Substitutions at the interface of a nanobody with a Streptosporangiales secreted protein

The target was a secreted protein from Streptosporangiales: MTPLRTATGLALAAVLVSIAPSAAQAAAGPADTTAAKTTQWGPTYSPGRKAKALGSLTASDEDHEDIPAAGTVRISGRLHDLTRKGTACGWAVFRVTYRTPDGNLPFRHRSVSTCSYGTSKPFAFAYHDVYEVELKVCAEPKAAKPSLTCLYAGTWKVLYVSS

The starting nanobody, numbered sequentially along its chain, was: QVQLQESGGGLVQAGGSLRLSCTTSGFTSYTKRLSWFRQAPGEEREFVGAIRLSSGSTEYADSVKGRFTISRDNAKNTFYLQMNSLKTEDTAVYYCAKITILRGSPYTSSIRYWGQGTQVTVSS

A model of the two together, with the target as the first chain:
């Protein structure tokens, strides 16, 4: 698996093909072999409802192999910091499990944070050869990275599993 | 049950060629992809390449691209690894493999079914 190396600079501009405003443009003709499948997810809250995230996920080119994977998964959404005092930041952490050519299922984390109460932070990114996407939402003091507790403790919300 | 048997290994000089065979039995419609791996002494098994049975499409590890070719005999339950321009670092036991998903909680993993392996030794 190789993550899509688009400029996941996070804003909507991270969509370099930029034309994917939505899979709701199911304008793919009847002769198309594979249509993208879009689902809405969330809102998903941190413990204590101090942060939330919601958005959409588009999976395309599912191969239905012995170890199934989507050719591309695009994830977009918004993250809200719900702490009025601004002493904590909201985090959305995605755990993306991908398939490698040797048949392994490793994962990697992708995180987004915002410390701005009252506004939302948009995000968008994509990965290739995706088996599963999971989400954790946390509220924590400002930091460069999510805590080990945010990364590994508690329950993950499943957003997508290839079949 | 799918059973895998490798053959065709041997001793070859660097720059030479060798063709390995993988014979399958119990082959079923469930199997969609077969792979070649290799293991040098003291190292973990590493991916060499794979073939998708329906289309014949192939993929390869970077270390062997352009030198190795995987193919299938449509009339037989046999897959081949053609190895050209062999190097001493290609010395290893070569395995044919089937890989599938093992669904579980809290997480899903893969499981691999191996043949017995065939030794390839490349001398300088």
């Amino acid at each position: 698996m190789t993550p899509l190396r688009t400029a996941t600079g996070l804003a909507l501009a991270a969509v370099l093909v930029s034309i994917a405003p939505s899979a709701a443009q199911a304008a793919a003709g009847p002769a198309d072999t594979t249509a993208a499948k879009t689902t809405q997810w969330g809102p998903t809250y941190s413990p204590g409802r101090k942060a939330k995230a919601l958005g959409s996920l588009t999976a395309s080119d599912e191969d239905h192999e012995d170890i199934p994977a989507a050719g591309t998964v695009r994830i977009s959404g918004r993250l809200h910091d719900l702490t009025r005092k601004g002493t904590a930041c909201g985090w959305a952490v995605f755990r993306v499990t991908y398939r490698t050519p040797d048949g392994n299922l490793p994962f990697r984390h992708r995180s987004v944070s915002t410390c701005s109460y009252g506004t939302s932070k948009p995000f968008a990114f994509a990965y290739h050869d995706v088996y599963e996407v999971e989400l954790k939402v946390c509220a924590e003091p400002k930091a460069a990275k999510p805590s080990l507790t945010c990364l590994y403790a508690g329950t993950w919300k499943v957003l997508y599993v290839s079949s | 049950q799918v059973q895998l048997q490798e053959s065709g290994g041997g001793l070859v000089q660097a720059g030479g060629s060798l063709r390995l065979s993988c014979t399958t039995s119990g082959f079923t419609s469930y199997t969609k992809r077969l792979s070649w791996f290799r293991q040098a002494p003291g190292e973990e098994r590493e991916f060499v390449g794979a073939i998708r049975l329906s289309s014949g499409s192939t993929e390869y590890a970077d270390s062997v691209k352009g030198r190795f070719t995987i193919s299938r005999d449509n009339a037989k339950n046999t897959f081949y690894l053609q190895m050209n321009s062999l190097k001493t670092e290609d010395t290893a036991v070569y395995y044919c493999a089937k890989i599938t998903i093992l669904r579980g909680s809290p997480y899903t993993s893969s499981i691999r079914y191996w043949g017995q392996g065939t030794q390839v030794t490349v001398s300088s």

All structures were computer models, and all effects on binding were predicted from them rather than measured.

The first round put tyrosine in place of both Arg52 in the nanobody's CDR2 and Ser110 in its CDR3, and the variant was predicted to bind far more weakly than the start. Arg52 had formed a salt bridge with target Glu65, and Ser110 a hydrogen bond to the backbone of target Gly103. Neutral tyrosine cannot replace that charge pairing, but the variant had no reliable pose, and neither substitution could be blamed alone.

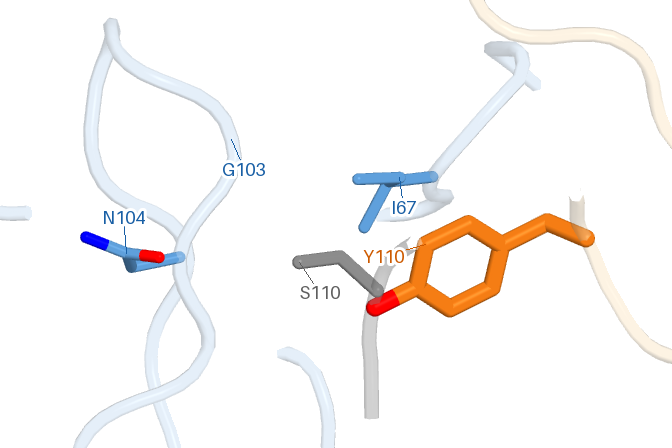
Tyrosine (orange) in place of Ser110 (gray), overlaid on the starting pose, with target Ile67, Gly103 and Asn104 in blue. Each close-up shows one of several predicted models, with close polar atoms joined by dashes; a bond that most other predictions lack is treated as absent in the text.

With the start still the working design, arginine in place of Ile101 and valine in place of Thr108 gave a large predicted loss. Both original CDR3 residues had rested against target Tyr131. A long, charged side chain may have suited that ring less well than isoleucine, although the new contacts could not be established.

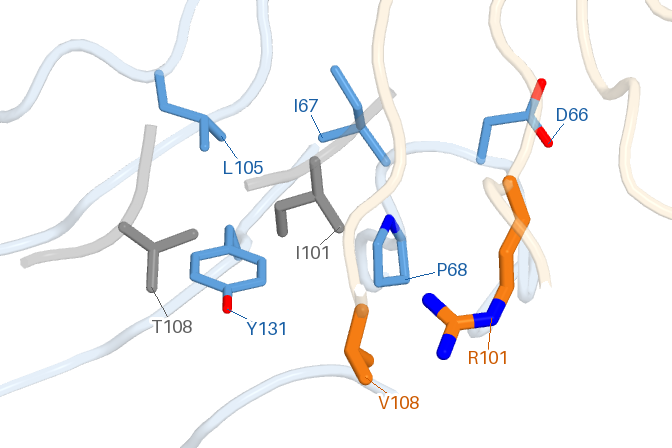
Arginine in place of Ile101 and valine in place of Thr108, with target Ile67, Leu105 and Tyr131.

Tyrosine in place of Arg33, paired with leucine in place of Ile101, was strongly disfavored by the calculation. In CDR1, Arg33 had hydrogen-bonded through its main chain to target Asp66 and through its side chain to the backbone of target Pro101. No dependable complex emerged, so the cause could have been the missing arginine, leucine's different branching beside target Tyr131, or both.

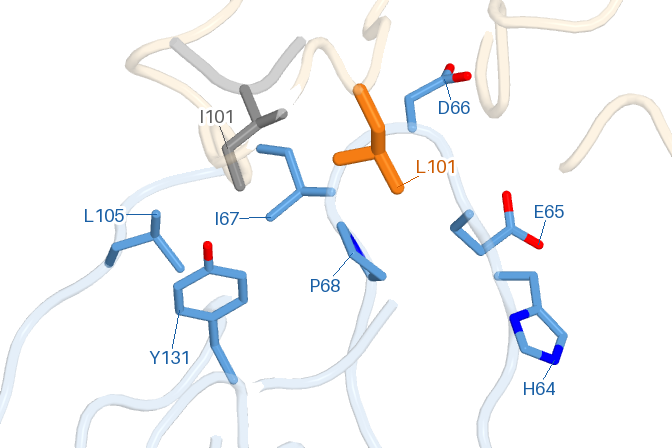
Leucine in place of Ile101, with target Asp66, Ile67, Pro68 and Tyr131.

The fourth round combined valine in place of Thr108 with serine in place of Arg112, and the result was expected to be a much weaker binder. From CDR3, Arg112 had made hydrogen bonds to target Asn104 and the backbone of target Asp102. Serine was probably too short to reach them, but the uncertain model left valine's effect near target Tyr131 unknown.

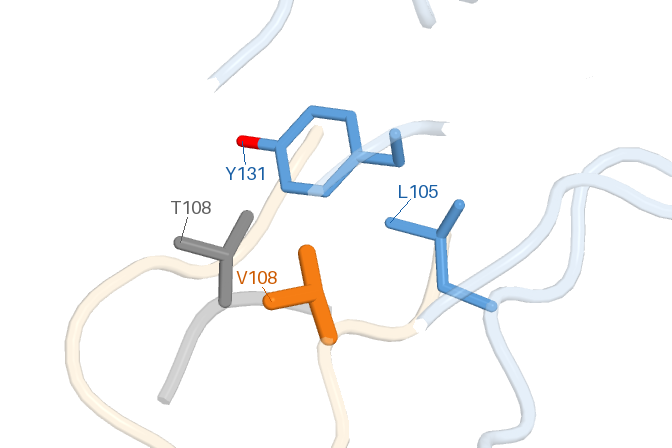
Valine in place of Thr108, with target Leu105 and Tyr131.

Histidine in place of Ile101 and leucine in place of Thr108 brought a large predicted loss. The binder could not be placed with confidence. A polar ring at one position and added bulk at the other may have spoiled the fit around target Tyr131.

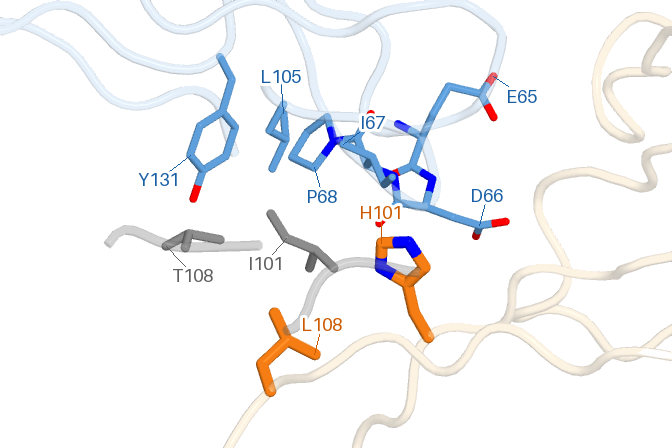
Histidine in place of Ile101 and leucine in place of Thr108, with target Pro68, Leu105 and Tyr131.

Glycine in place of Arg112, tested alone, was heavily disfavored by the calculation. It removed the side chain that had donated hydrogen bonds to target Asp102 and Asn104, and no convincing pose remained. Arginine's reach, and perhaps its charge near the aspartate, appeared to help hold this target loop.

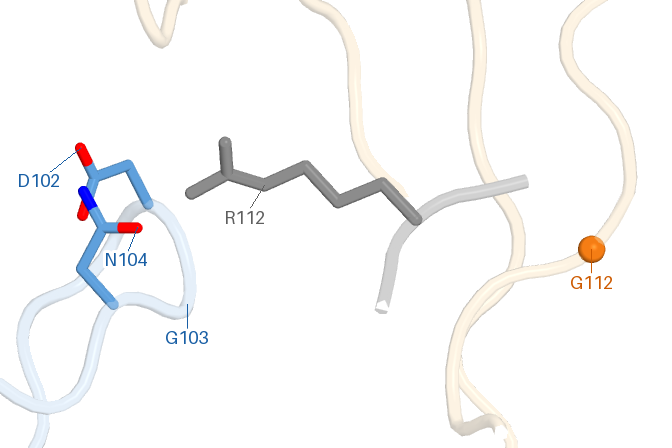
Glycine in place of Arg112, with target Asp102, Gly103 and Asn104.

With proline in place of Ile99, the nanobody was predicted to bind far more weakly. The isoleucine had lain against target Ile67 and Gly103, spanning two loops. Proline offers less nonpolar reach and restricts the backbone, so it may have disturbed both the packing and the shape of CDR3, though the model was too uncertain to tell.

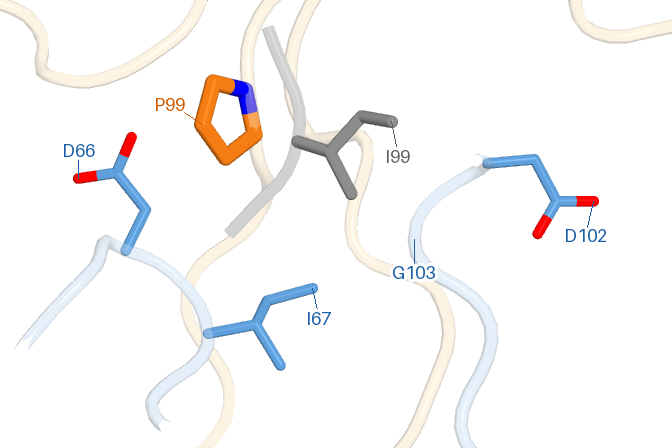
Proline in place of Ile99, with target Ile67, Asp102 and Gly103.

The eighth round introduced glutamine in place of Lys32 and glycine in place of Ile101, at a large predicted loss. Lys32 had hydrogen-bonded to the backbone of target His64, lain along target Glu65 and bonded through its main chain to target Asp66. The variant, which lacked a trustworthy pose, gave up both a positive charge beside this acidic loop and a hydrophobic side chain at target Tyr131. Either could have mattered.

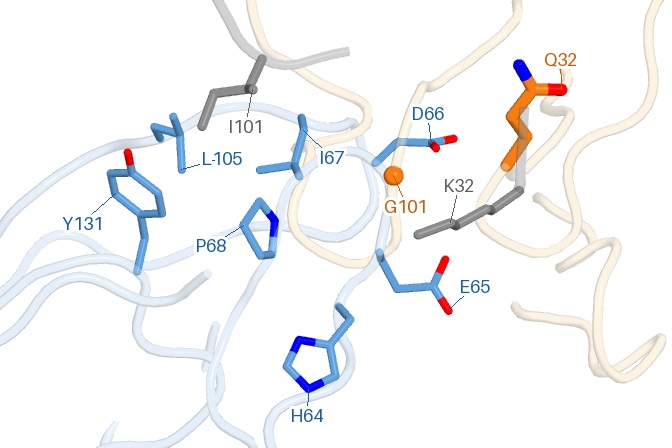
Glutamine in place of Lys32 and glycine in place of Ile101, with target His64, Glu65, Asp66 and Tyr131.

A variant with only isoleucine in place of Arg33 was expected to be a far weaker binder. Its contacts were unresolved. Isoleucine could in principle keep the main-chain bond to target Asp66, but its side chain cannot donate one to target Pro101, which suggested that arginine's polar tip was important.

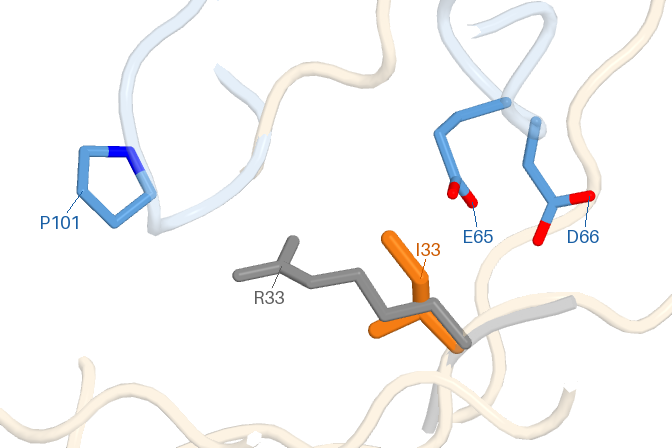
Isoleucine in place of Arg33, with target Glu65, Asp66 and Pro101.

Histidine in place of Tyr30 and valine in place of Thr108 produced a large predicted gain, and both entered the working design. Position 30 only grazed target Asp66 before and after. Val108 kept the contact with target Tyr131 and added one with target Leu105. Exchanging threonine's hydroxyl for a methyl group plausibly suited this hydrophobic patch, but neither substitution was tested alone, so the credit belonged to the pair.

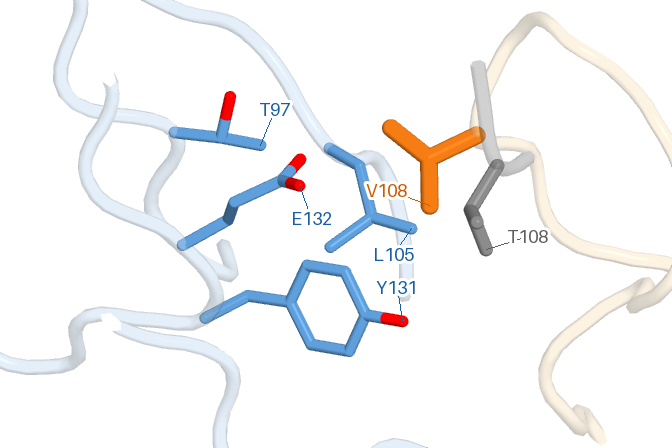
Valine in place of Thr108, with target Thr97, Leu105, Tyr131 and Glu132.

Against this new working design, aspartate in place of Glu59 with phenylalanine in place of Ile99 was strongly disfavored by the calculation. The shorter Asp59 lost glutamate's contact with target Pro101. Phe99 touched target Asp102 as well as Ile67 and Gly103, and the binder's Ile101 gained target Ile67, while Arg112 lost its bond to the backbone of target Asp102. The added packing apparently did not offset the shortened acid or possible crowding by the ring.

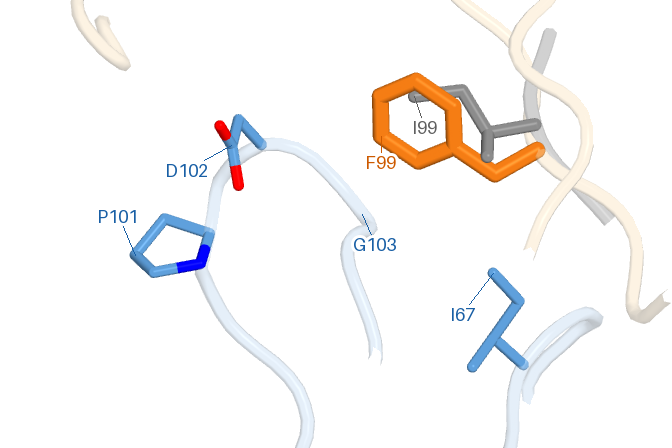
Phenylalanine in place of Ile99, with target Ile67, Pro101, Asp102 and Gly103.

Serine in place of Arg112, now the sole substitution, led to a large predicted loss. No reliable arrangement replaced the one in which arginine had reached target Asp102 and Asn104. As with glycine, the likely shortfall was length or charge, which a small hydroxyl side chain could not supply.

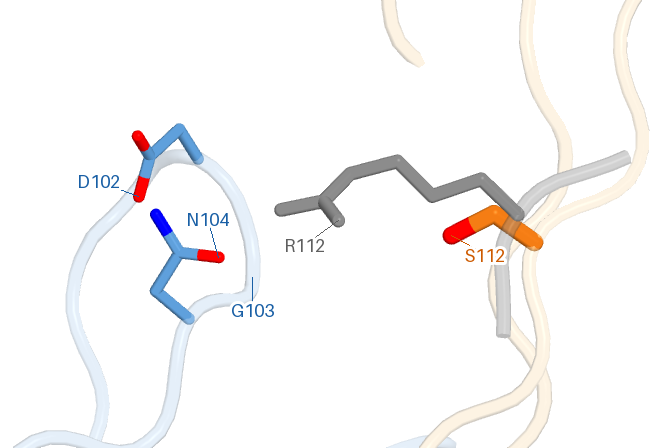
Serine in place of Arg112, with target Asp102, Gly103 and Asn104.

In the thirteenth round, a variant with alanine in place of both Ile99 and Thr100 was predicted to bind much more weakly. Thr100 had only brushed target Asp66 and Ile67, whereas Ile99 had sat against target Ile67 and Gly103. Lost packing at position 99 would agree with the proline result, but the pose was doubtful and a role for Thr100 remained possible.

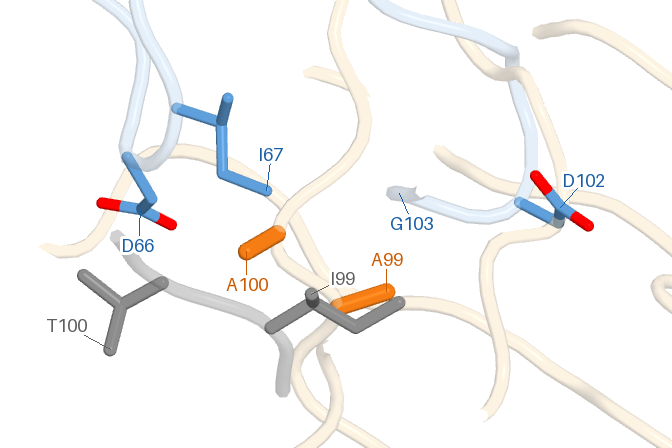
Alanine in place of Ile99 and Thr100, with target Asp66, Ile67 and Gly103.

Phenylalanine in place of Arg33 was sharply disfavored by the calculation. Like tyrosine and isoleucine before it, it yielded no credible complex. Bulk alone seemed unable to replace a flexible, positive side chain that hydrogen-bonded to the backbone of target Pro101.

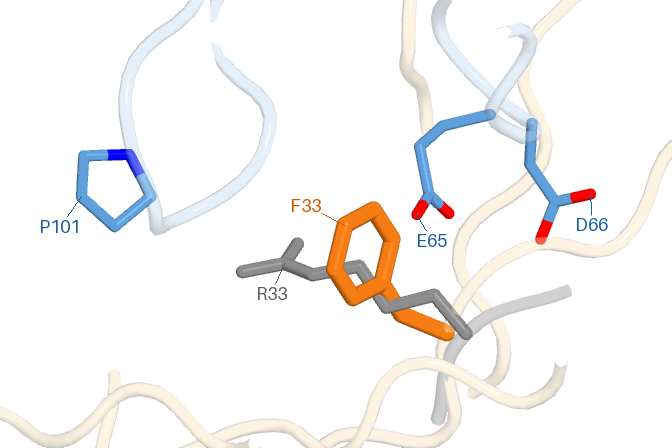
Phenylalanine in place of Arg33, with target Glu65, Asp66 and Pro101.

With isoleucine in place of Thr100 and glycine in place of Ser110, the nanobody was expected to be a much weaker binder. The pair removed a hydroxyl near target Asp66 and the one bonded to target Gly103, and glycine may also have loosened CDR3. These effects could not be separated, and the new geometry was uncertain.

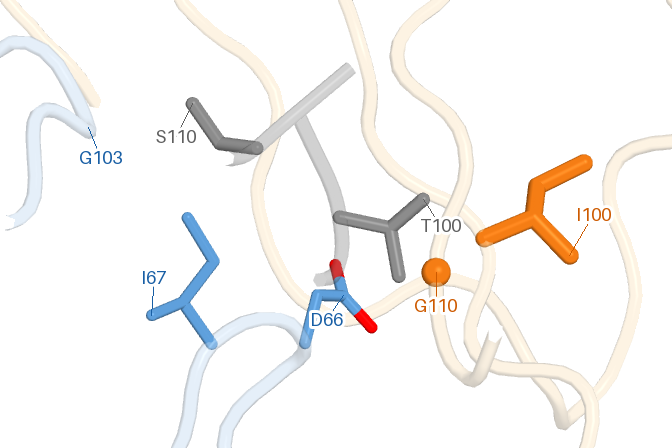
Isoleucine in place of Thr100 and glycine in place of Ser110, with target Asp66, Ile67 and Gly103.

Leucine in place of Ser110 was favored by the calculation and joined the working design. It traded serine's hydrogen bond to target Gly103 for packing against target Ile67 and Leu105. The binder's Ile101 also gained contact with target Ile67 and Pro68, while Arg112 lost its bond to the backbone of target Asp102. The enlarged hydrophobic cluster apparently outweighed the lost polar contacts.

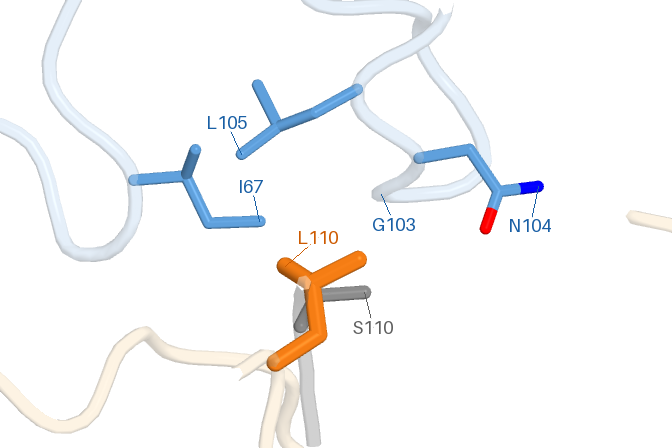
Leucine in place of Ser110, with target Ile67, Gly103, Asn104 and Leu105.

The best design of the series thus carried His30, Val108 and Leu110. It was predicted to bind far more tightly than the start, with moderate confidence in its modelled interface.

Its sequence was: QVQLQESGGGLVQAGGSLRLSCTTSGFTSHTKRLSWFRQAPGEEREFVGAIRLSSGSTEYADSVKGRFTISRDNAKNTFYLQMNSLKTEDTAVYYCAKITILRGSPYVSLIRYWGQGTQVTVSS

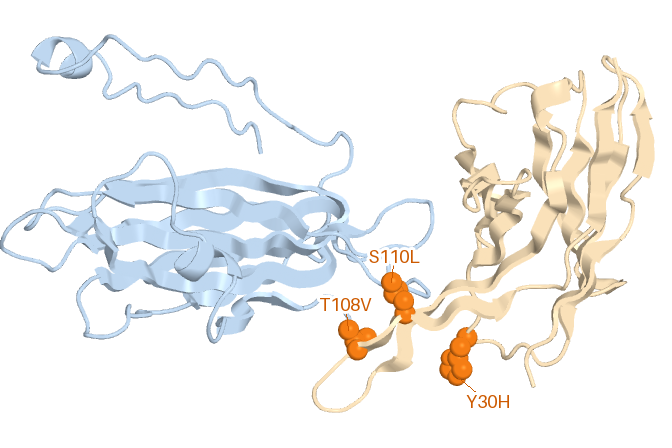
The final complex, with the target pale blue, the nanobody pale orange and its His30, Val108 and Leu110 side chains as orange spheres.

Overall, the predictions favored long, positive side chains facing the target's acidic loops: Lys32 and Arg52 at target Glu65, Arg33 between target Asp66 and Pro101, and Arg112 at target Asn104. The binder's Glu59 and its untested framework residues Phe37 and Phe47 covered target Pro101 and Asp102, while Thr100 and the Ile101 backbone hydrogen-bonded to target Asp66 in the final model. Elsewhere in CDR3 the calculation favored branched aliphatic residues: Ile99 on target Gly103, Ile101 on target Ile67, Pro68 and Tyr131, Val108 (introduced with His30) on target Tyr131, and Leu110 on target Ile67 and Leu105. The predictions argued most directly against shortening Arg112, making position 33 hydrophobic or placing proline at 99, and, from paired substitutions only, against replacing Lys32, Arg52, Glu59, Thr100 or Ile101.